Designing a nanobody against a bacterial RidA family protein

The site on this bacterial RidA family protein mixes acidic side chains with hydrophobic ones across helices and loops. A binder has to cover that surface while making up for the water it strips from charged groups.

Target sequence: MARQNISSGGRFEPVFGYSRAVRVGNQVFVSGTTARDPHLDGTDAYQQAKAVLDIINAVLAEAGSSPAAVVRTVTYVTDIGDAELVAKAHSEVFGDVLPAATMVEVSGLMDPRMKVEIEAHAVEE

Starting nanobody: DVQLQASGGGSVQAGGSLRLSCVASQNVSDMFSVGWYRQVPGSQRERVALILGDIKLYAGSVEGRFTISRDNAKNSIYLQMNNLKPEDSAVYYCRAVKLEEYWGQGTQVTVSS

Predicted complex (target, then binder):
């Protein structure tokens, strides 16, 4: 089964040994994604989630997929009080797709300014 | 648009109490998330207490000393702060979320040892 590792050229990809996404046959696994500058300072969790989903959607397209094929998302927030903000962004992208989804609070992400991280799994028909 | 007015801060000796109030311009009963956050200069704003639906959550550092409450008839959110410590000194901000987030202007709490 064909395997494609997709890189974003990130500094830590070779250091931590990971890809932006991996496609195996009809499945695409998108690594946990956070907002980056300039979307970290002065942004709320909705704005960060929108930036995250823009990155995820671009990576899905590079893998020959789309948001319509997403069957699973997992969302990590640093403040569960942000849940409705993040859910709004998620619904704007996936409101007609309705993936299986989890949202949980974590004690922290890689940068203290990061409010949300999302991973996604797509299955093409 | 929702406006939030925070008040009740001030100076107090360690071991004392303060009660913060936050009055909203709209009905707070329809807001899914209401809470209090605090910030010390040079640090990030931290969550102190949160009402999420029917659940109350507290930062570990304030649990047992602080109590968050909501009075829907008065469109108000309160934070009762007992047994205050110098490390509780900060600007306290109320927050409400209803499709968008709204913040109060902040109220200063200063606890001297």
């Amino acid at each position: 089964m064909a395997r494609q590792n997709i890189s974003s050229g990130g500094r830590f990809e070779p250091v931590f040994g990971y890809s932006r996404a991996v496609r195996v046959g009809n499945q695409v696994f998108v690594s946990g994604t956070t907002a980056r500058d300039p979307h970290l300072d002065g942004t709320d969790a909705y704005q960060q989630a929108k930036a995250v989903l823009d990155i995820i959607n671009a990576v899905l397209a590079e893998a020959g997929s789309s948001p319509a094929a997403v069957v699973r998302t997992v969302t990590y927030v640093t403040d569960i009080g942000d849940a409705e903000l993040v859910a709004k962004a998620h619904s704007e992208v996936f409101g007609d797709v309705l993936p299986a989804a989890t949202m949980v609070e974590v004690s922290g992400l890689m940068d203290p300014r990061m409010k949300v991280e999302i991973e996604a799994h797509a299955v093409e028909e | 648009d929702v406006q939030l007015q925070a008040s009740g801060g001030g100076s107090v000796q360690a071991g004392g109490s303060l009660r913060l109030s936050c009055v909203a311009s709209q009905n707070v009963s329809d807001m899914f998330s209401v809470g209090w956050y605090r910030q010390v200069p040079g640090s990030q704003r931290e969550r102190v207490a949160l009402i999420l639906g029917d659940i109350k959550l507290y930062a570990g550092s304030v649990e047992g000393r602080f109590t968050i409450s909501r009075d829907n008839a008065k469109n108000s959110i309160y934070l009762q702060m007992n047994n205050l410590k110098p490390e509780d000194s900060a600007v306290y901000y109320c927050r409400a979320v209803k499709l968008e987030e709204y913040w109060g202007q902040g109220t200063q709490v200063t606890v001297s040892s």

All structures and outcomes here are computed, by predicting each complex and assessing its interface, and none is measured. Numbering is sequential along each chain. Every swap is in the nanobody, and each mutant is compared with its parent, the best design so far.

1. Problem: S33 in CDR1 hydrogen-bonds to the backbone of target G81, and L50 in CDR2 rests against the same glycine. What do S33→G and L50→V do? Solution: The mutant comes out far behind in the prediction, with no reliable placement on the target. Shortening both side chains probably removes support around G81.

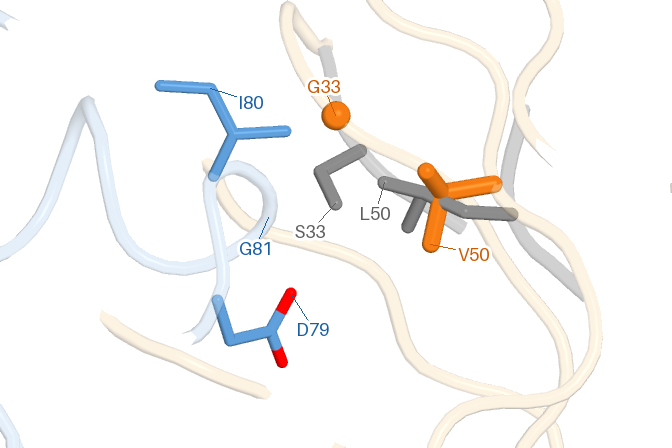
S33→G and L50→V, with old side chains gray, new ones orange, and target D79, I80 and G81 blue. Each close-up shows one of several predicted models, with close polar atoms joined by dashes; a bond that most other predictions lack is treated as absent in the text.

2. Problem: In CDR3, K98 grazes target E84, while L99 grazes E84, L85 and K88. How do K98→R and L99→F fare? Solution: Predicted affinity rises, and both swaps are kept. R98 forms a salt bridge with target E84, while F99 lies against that glutamate and hydrogen-bonds to it through its own backbone. Either swap could contribute.

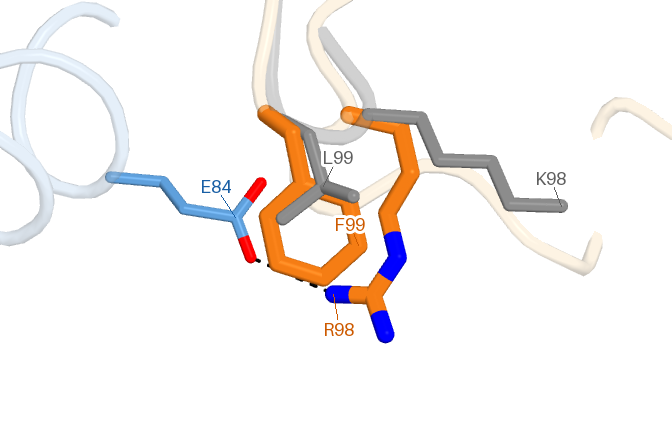
K98→R and L99→F beside target E84.

3. Problem: In CDR3, R95 salt-bridges target D79 and D82, F99 contacts E84, and E101 touches D44 and L85, close to the like charges of D44 and D82. What follows from R95→E, F99→W and E101→Y? Solution: Together they are expected to hurt greatly. No convincing complex emerges, perhaps because E95 faces two aspartates, though the three effects cannot be separated.

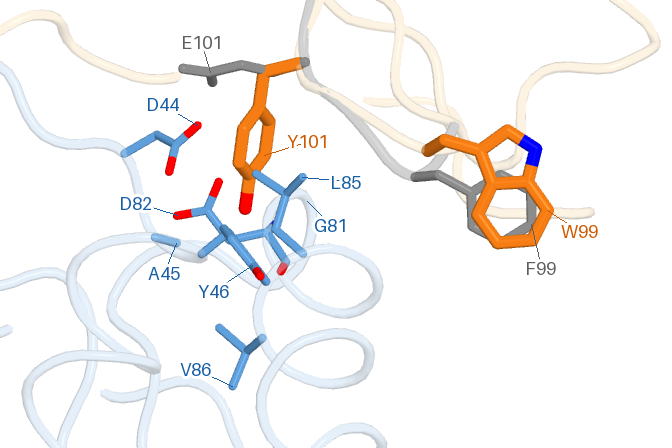
F99→W and E101→Y overlaid on the parent's pose, near target D44, Y46, D82 and L85.

4. Problem: F32 in CDR1 covers target A83 and E84; in CDR3, V97 meets L85 and E100 brushes L85 and K88. What about F32→L, V97→I and E100→P? Solution: Predicted affinity falls sharply, and the nanobody's position becomes uncertain. Reshaped hydrophobic contacts or a loop constrained by proline could be responsible.

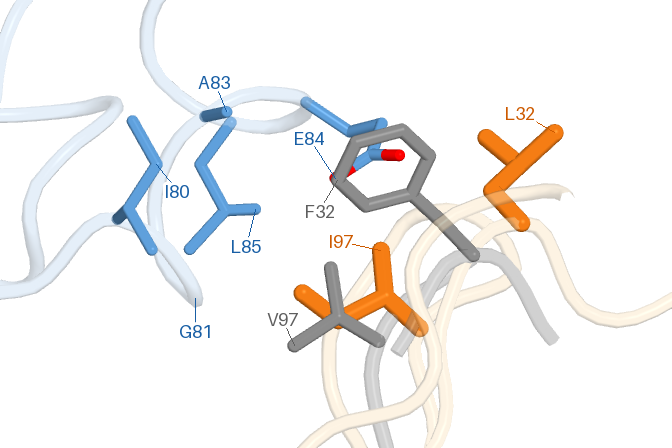
F32→L and V97→I near target A83, E84 and L85.

5. Problem: In CDR2, L50 touches target I80 and G81, and L52 touches I80. How do L50→N and L52→W compare? Solution: They are expected to reduce affinity greatly, leaving no dependable pose. A polar amide and a bulky indole may fit this nonpolar patch poorly.

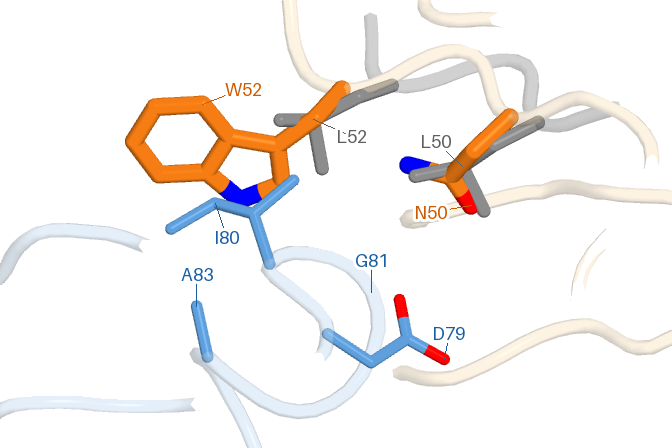
L50→N and L52→W around target I80 and G81.

6. Problem: L57 in CDR2 only skims target I80. What does L57→K do? Solution: This swap is expected to help, and it joins the parent. K57 sits against I80, plausibly using its long hydrocarbon stem while bringing a positive tip toward an acidic surface.

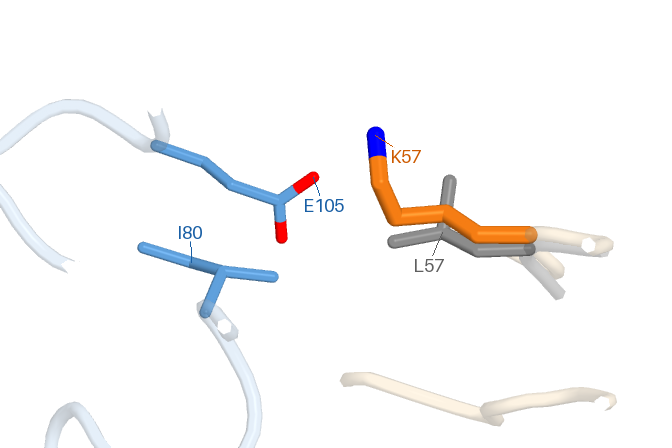
L57→K with target I80 and E105.

7. Problem: S33 in CDR1 hydrogen-bonds to the target backbone at G81. What happens with S33→Q? Solution: The prediction puts this mutant far behind, without a settled binding mode. Glutamine can also form hydrogen bonds, but is probably too long for such a close approach.

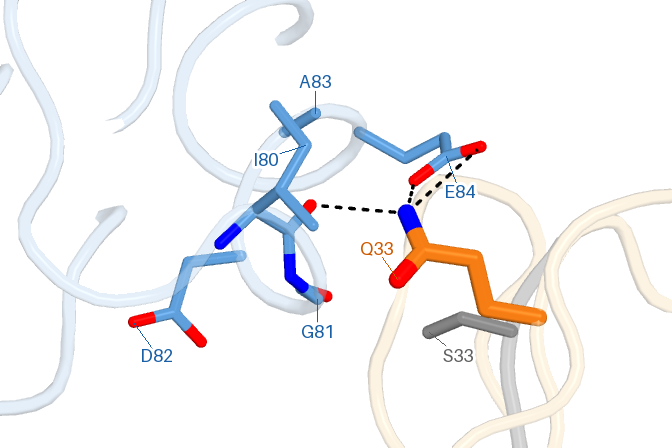
S33→Q beside the target stretch from I80 to E84.

8. Problem: In CDR2, L50 lies against target G81 and L52 against I80. What comes of L50→F and L52→F? Solution: Predicted affinity falls steeply. F50 shifts to target I80, F52 has no stable contact, and binder K57 loses its hold on I80. Hydrophobicity alone seems insufficient, with the two rings apparently the wrong shape.

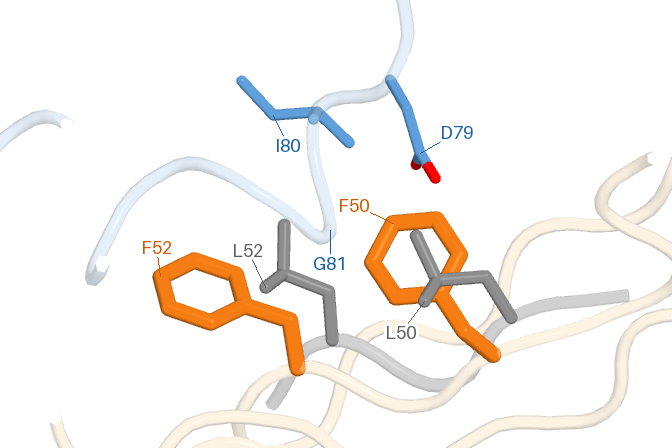
L50→F and L52→F near target D79, I80 and G81.

9. Problem: L50 in CDR2 contacts target G81, and R95 in CDR3 pairs with D79 and D82. How do L50→T and R95→N fare? Solution: The pair is expected to hurt badly, and no trustworthy pose results. Short, neutral asparagine cannot make salt bridges, and threonine offers less nonpolar surface; either loss may matter.

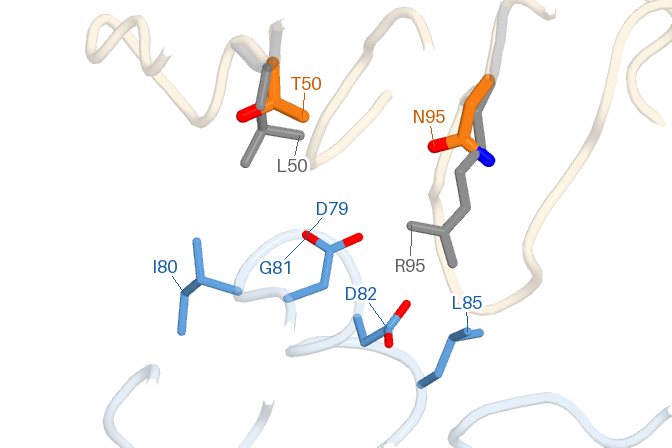
L50→T and R95→N overlaid on the parent's pose, with target D79, G81 and D82.

10. Problem: L52 and K57 in CDR2 both meet target I80, while R98 in CDR3 pairs with E84. What do L52→Q, K57→S and R98→F bring? Solution: The mutant lands far behind in the prediction and cannot be placed reliably. Giving up hydrocarbon surface and two positive charges at once is a plausible cause.

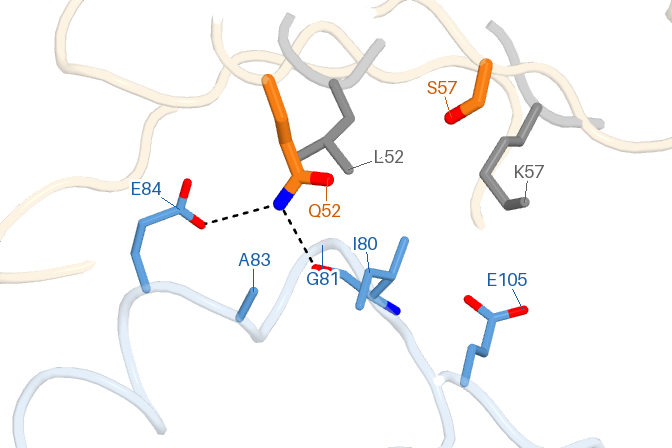
L52→Q and K57→S near target I80, E84 and E105.

11. Problem: F32 in CDR1 covers target A83 and E84; in CDR3, R95 bridges D79 and D82, and the backbone of F99 bonds to E84. What about F32→E, R95→K and F99→S? Solution: They are expected to reduce affinity. E32 presses against the like-charged target E84, K95 bridges only D82, and S99 makes just glancing contacts. These changes seem to outweigh new packing of binder S33 against G81.

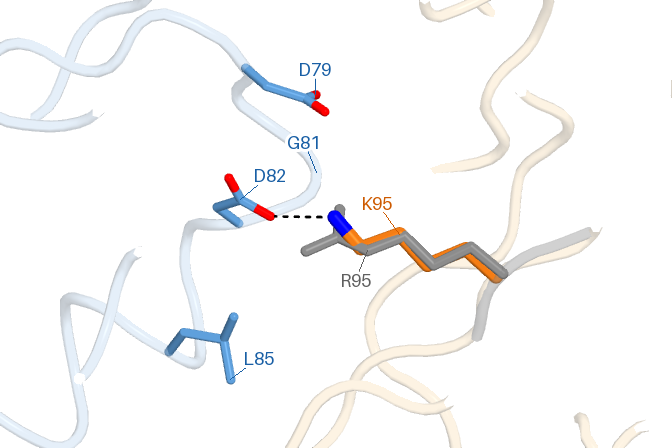
R95→K with target D79, G81, D82 and L85.

12. Problem: The parent still has F32 on target A83 and E84, R95 paired with D79 and D82, and F99 bonded to E84. What if the swaps are F32→L, R95→E and F99→L? Solution: Predicted affinity falls a long way, with no credible docking. Repulsion at position 95 is again a suspect, but two aromatic rings disappear too.

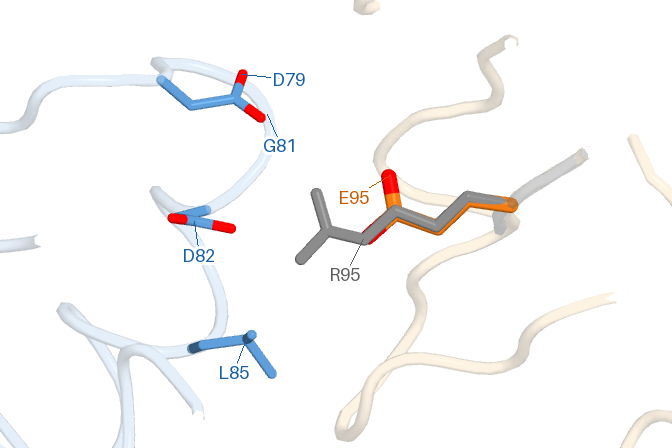
R95→E overlaid on the parent's pose, near target D79 and D82.

13. Problem: K56 in CDR2 has no lasting target contact, whereas R98 in CDR3 salt-bridges target E84. How do K56→T and R98→K compare? Solution: This mutant comes out behind in the prediction. T56 remains uninvolved, and K98 scarcely reaches E84. Lysine may lack the reach of arginine's broad guanidinium group, although an indirect effect from position 56 is possible.

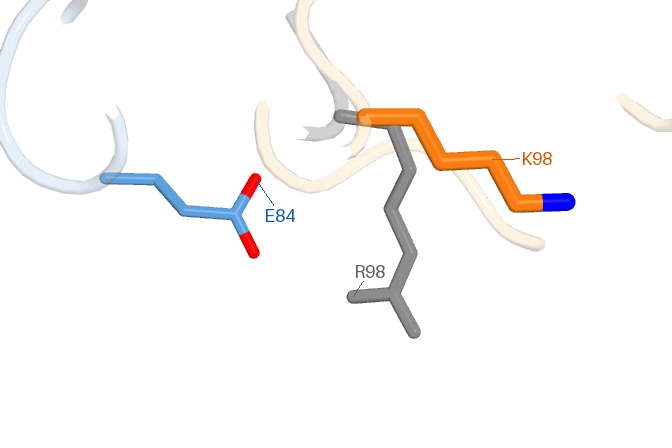
R98→K beside target E84.

14. Problem: With R98 in CDR3 paired to target E84, what does R98→D do alone? Solution: It is expected to reduce affinity severely. D98 makes no consistent contact, and new packing of binder F99 against target K88 does not compensate. A short, negative side chain probably both forfeits the salt bridge and repels E84.

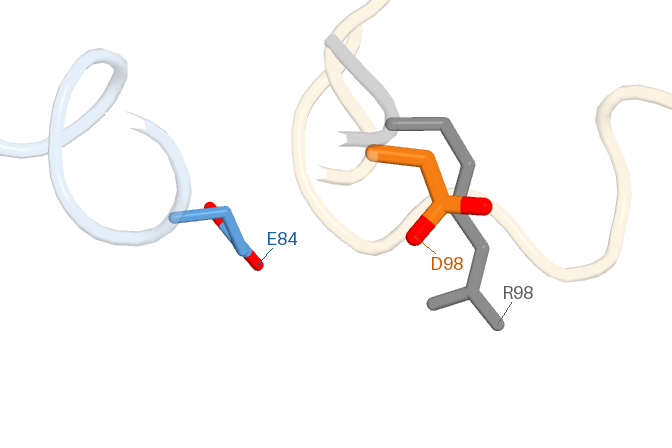
R98→D beside target E84.

15. Problem: In CDR2, L52 touches target I80 and I55 has no regular partner; E101 in CDR3 rests on target D44, near both its charge and that of D82. What follows from L52→I, I55→R and E101→Y? Solution: The set is expected to enhance affinity and is carried forward. Y101 lies against target D44, D82 and L85 and hydrogen-bonds to D82. I52 still touches I80, and R55 stays unengaged. Elsewhere, binder S33 gains packing against G81, and K57 a salt bridge to E105. Relief of repulsion at position 101 is a plausible contributor, but no swap is tested alone.

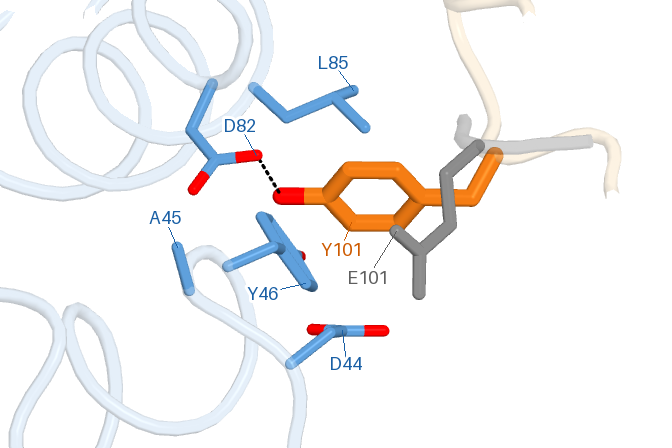
E101→Y among target D44, Y46, D82 and L85.

16. Problem: S29 in CDR1 makes no persistent target contact. What does S29→D do? Solution: Predicted affinity is essentially unchanged, and the parent stays. D29 also lacks a partner, probably lying too far from the target for its charge to matter.

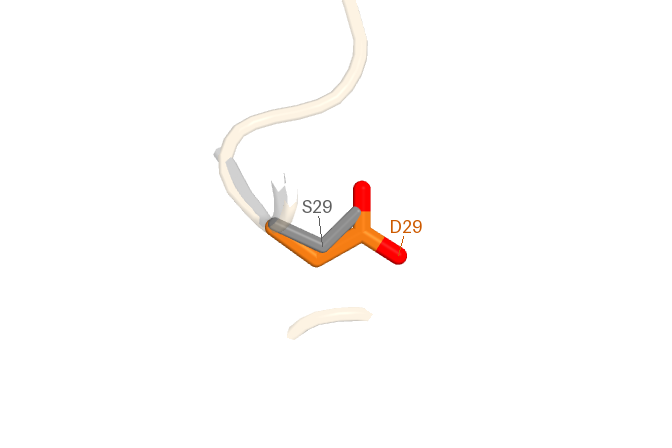
S29→D, with no target residue close enough to draw.

The best design is mutant 15, carrying L52→I, I55→R, L57→K, K98→R, L99→F and E101→Y. It comes out far ahead of the start in the prediction, with moderate confidence in its modelled interface.

Final sequence: DVQLQASGGGSVQAGGSLRLSCVASQNVSDMFSVGWYRQVPGSQRERVALIIGDRKKYAGSVEGRFTISRDNAKNSIYLQMNNLKPEDSAVYYCRAVRFEYYWGQGTQVTVSS

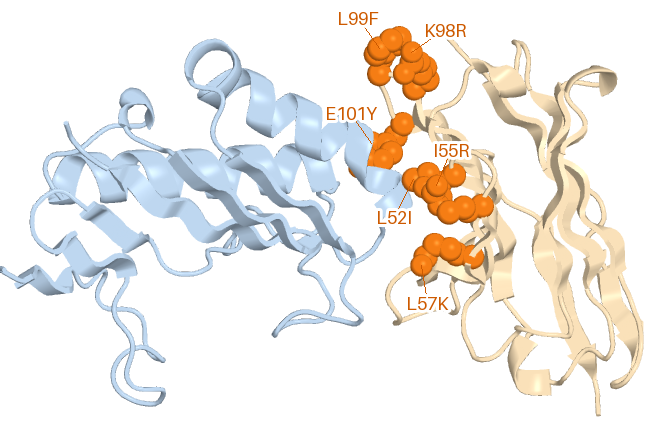
The final complex, with the target pale blue, the binder pale orange and side chains that differ from the start as orange spheres.

The predictions favor long, positive side chains facing this target's acids: framework R47 at target D79 and E105, K57 at E105, R95 at D79 and D82, and R98 at E84. At positions 95 and 98, arginine makes salt bridges that lysine misses. They also favor hydrogen bonds from small S33 to target G81, framework Y37 to D79, Y101 to D82, and the backbone of F99 to E84. Nonpolar packing completes the fit, with aliphatic L50 and I52 over target G81 and I80, aromatic F32 over A83 and E84, and V97 against L85.

The predictions disfavor glutamine at binder position 33 and aspartate at 98. With less certainty, because the swaps come in groups, they also argue against acids at 32, 95 and 101, and against polar or bulky aromatic side chains at 50 and 52.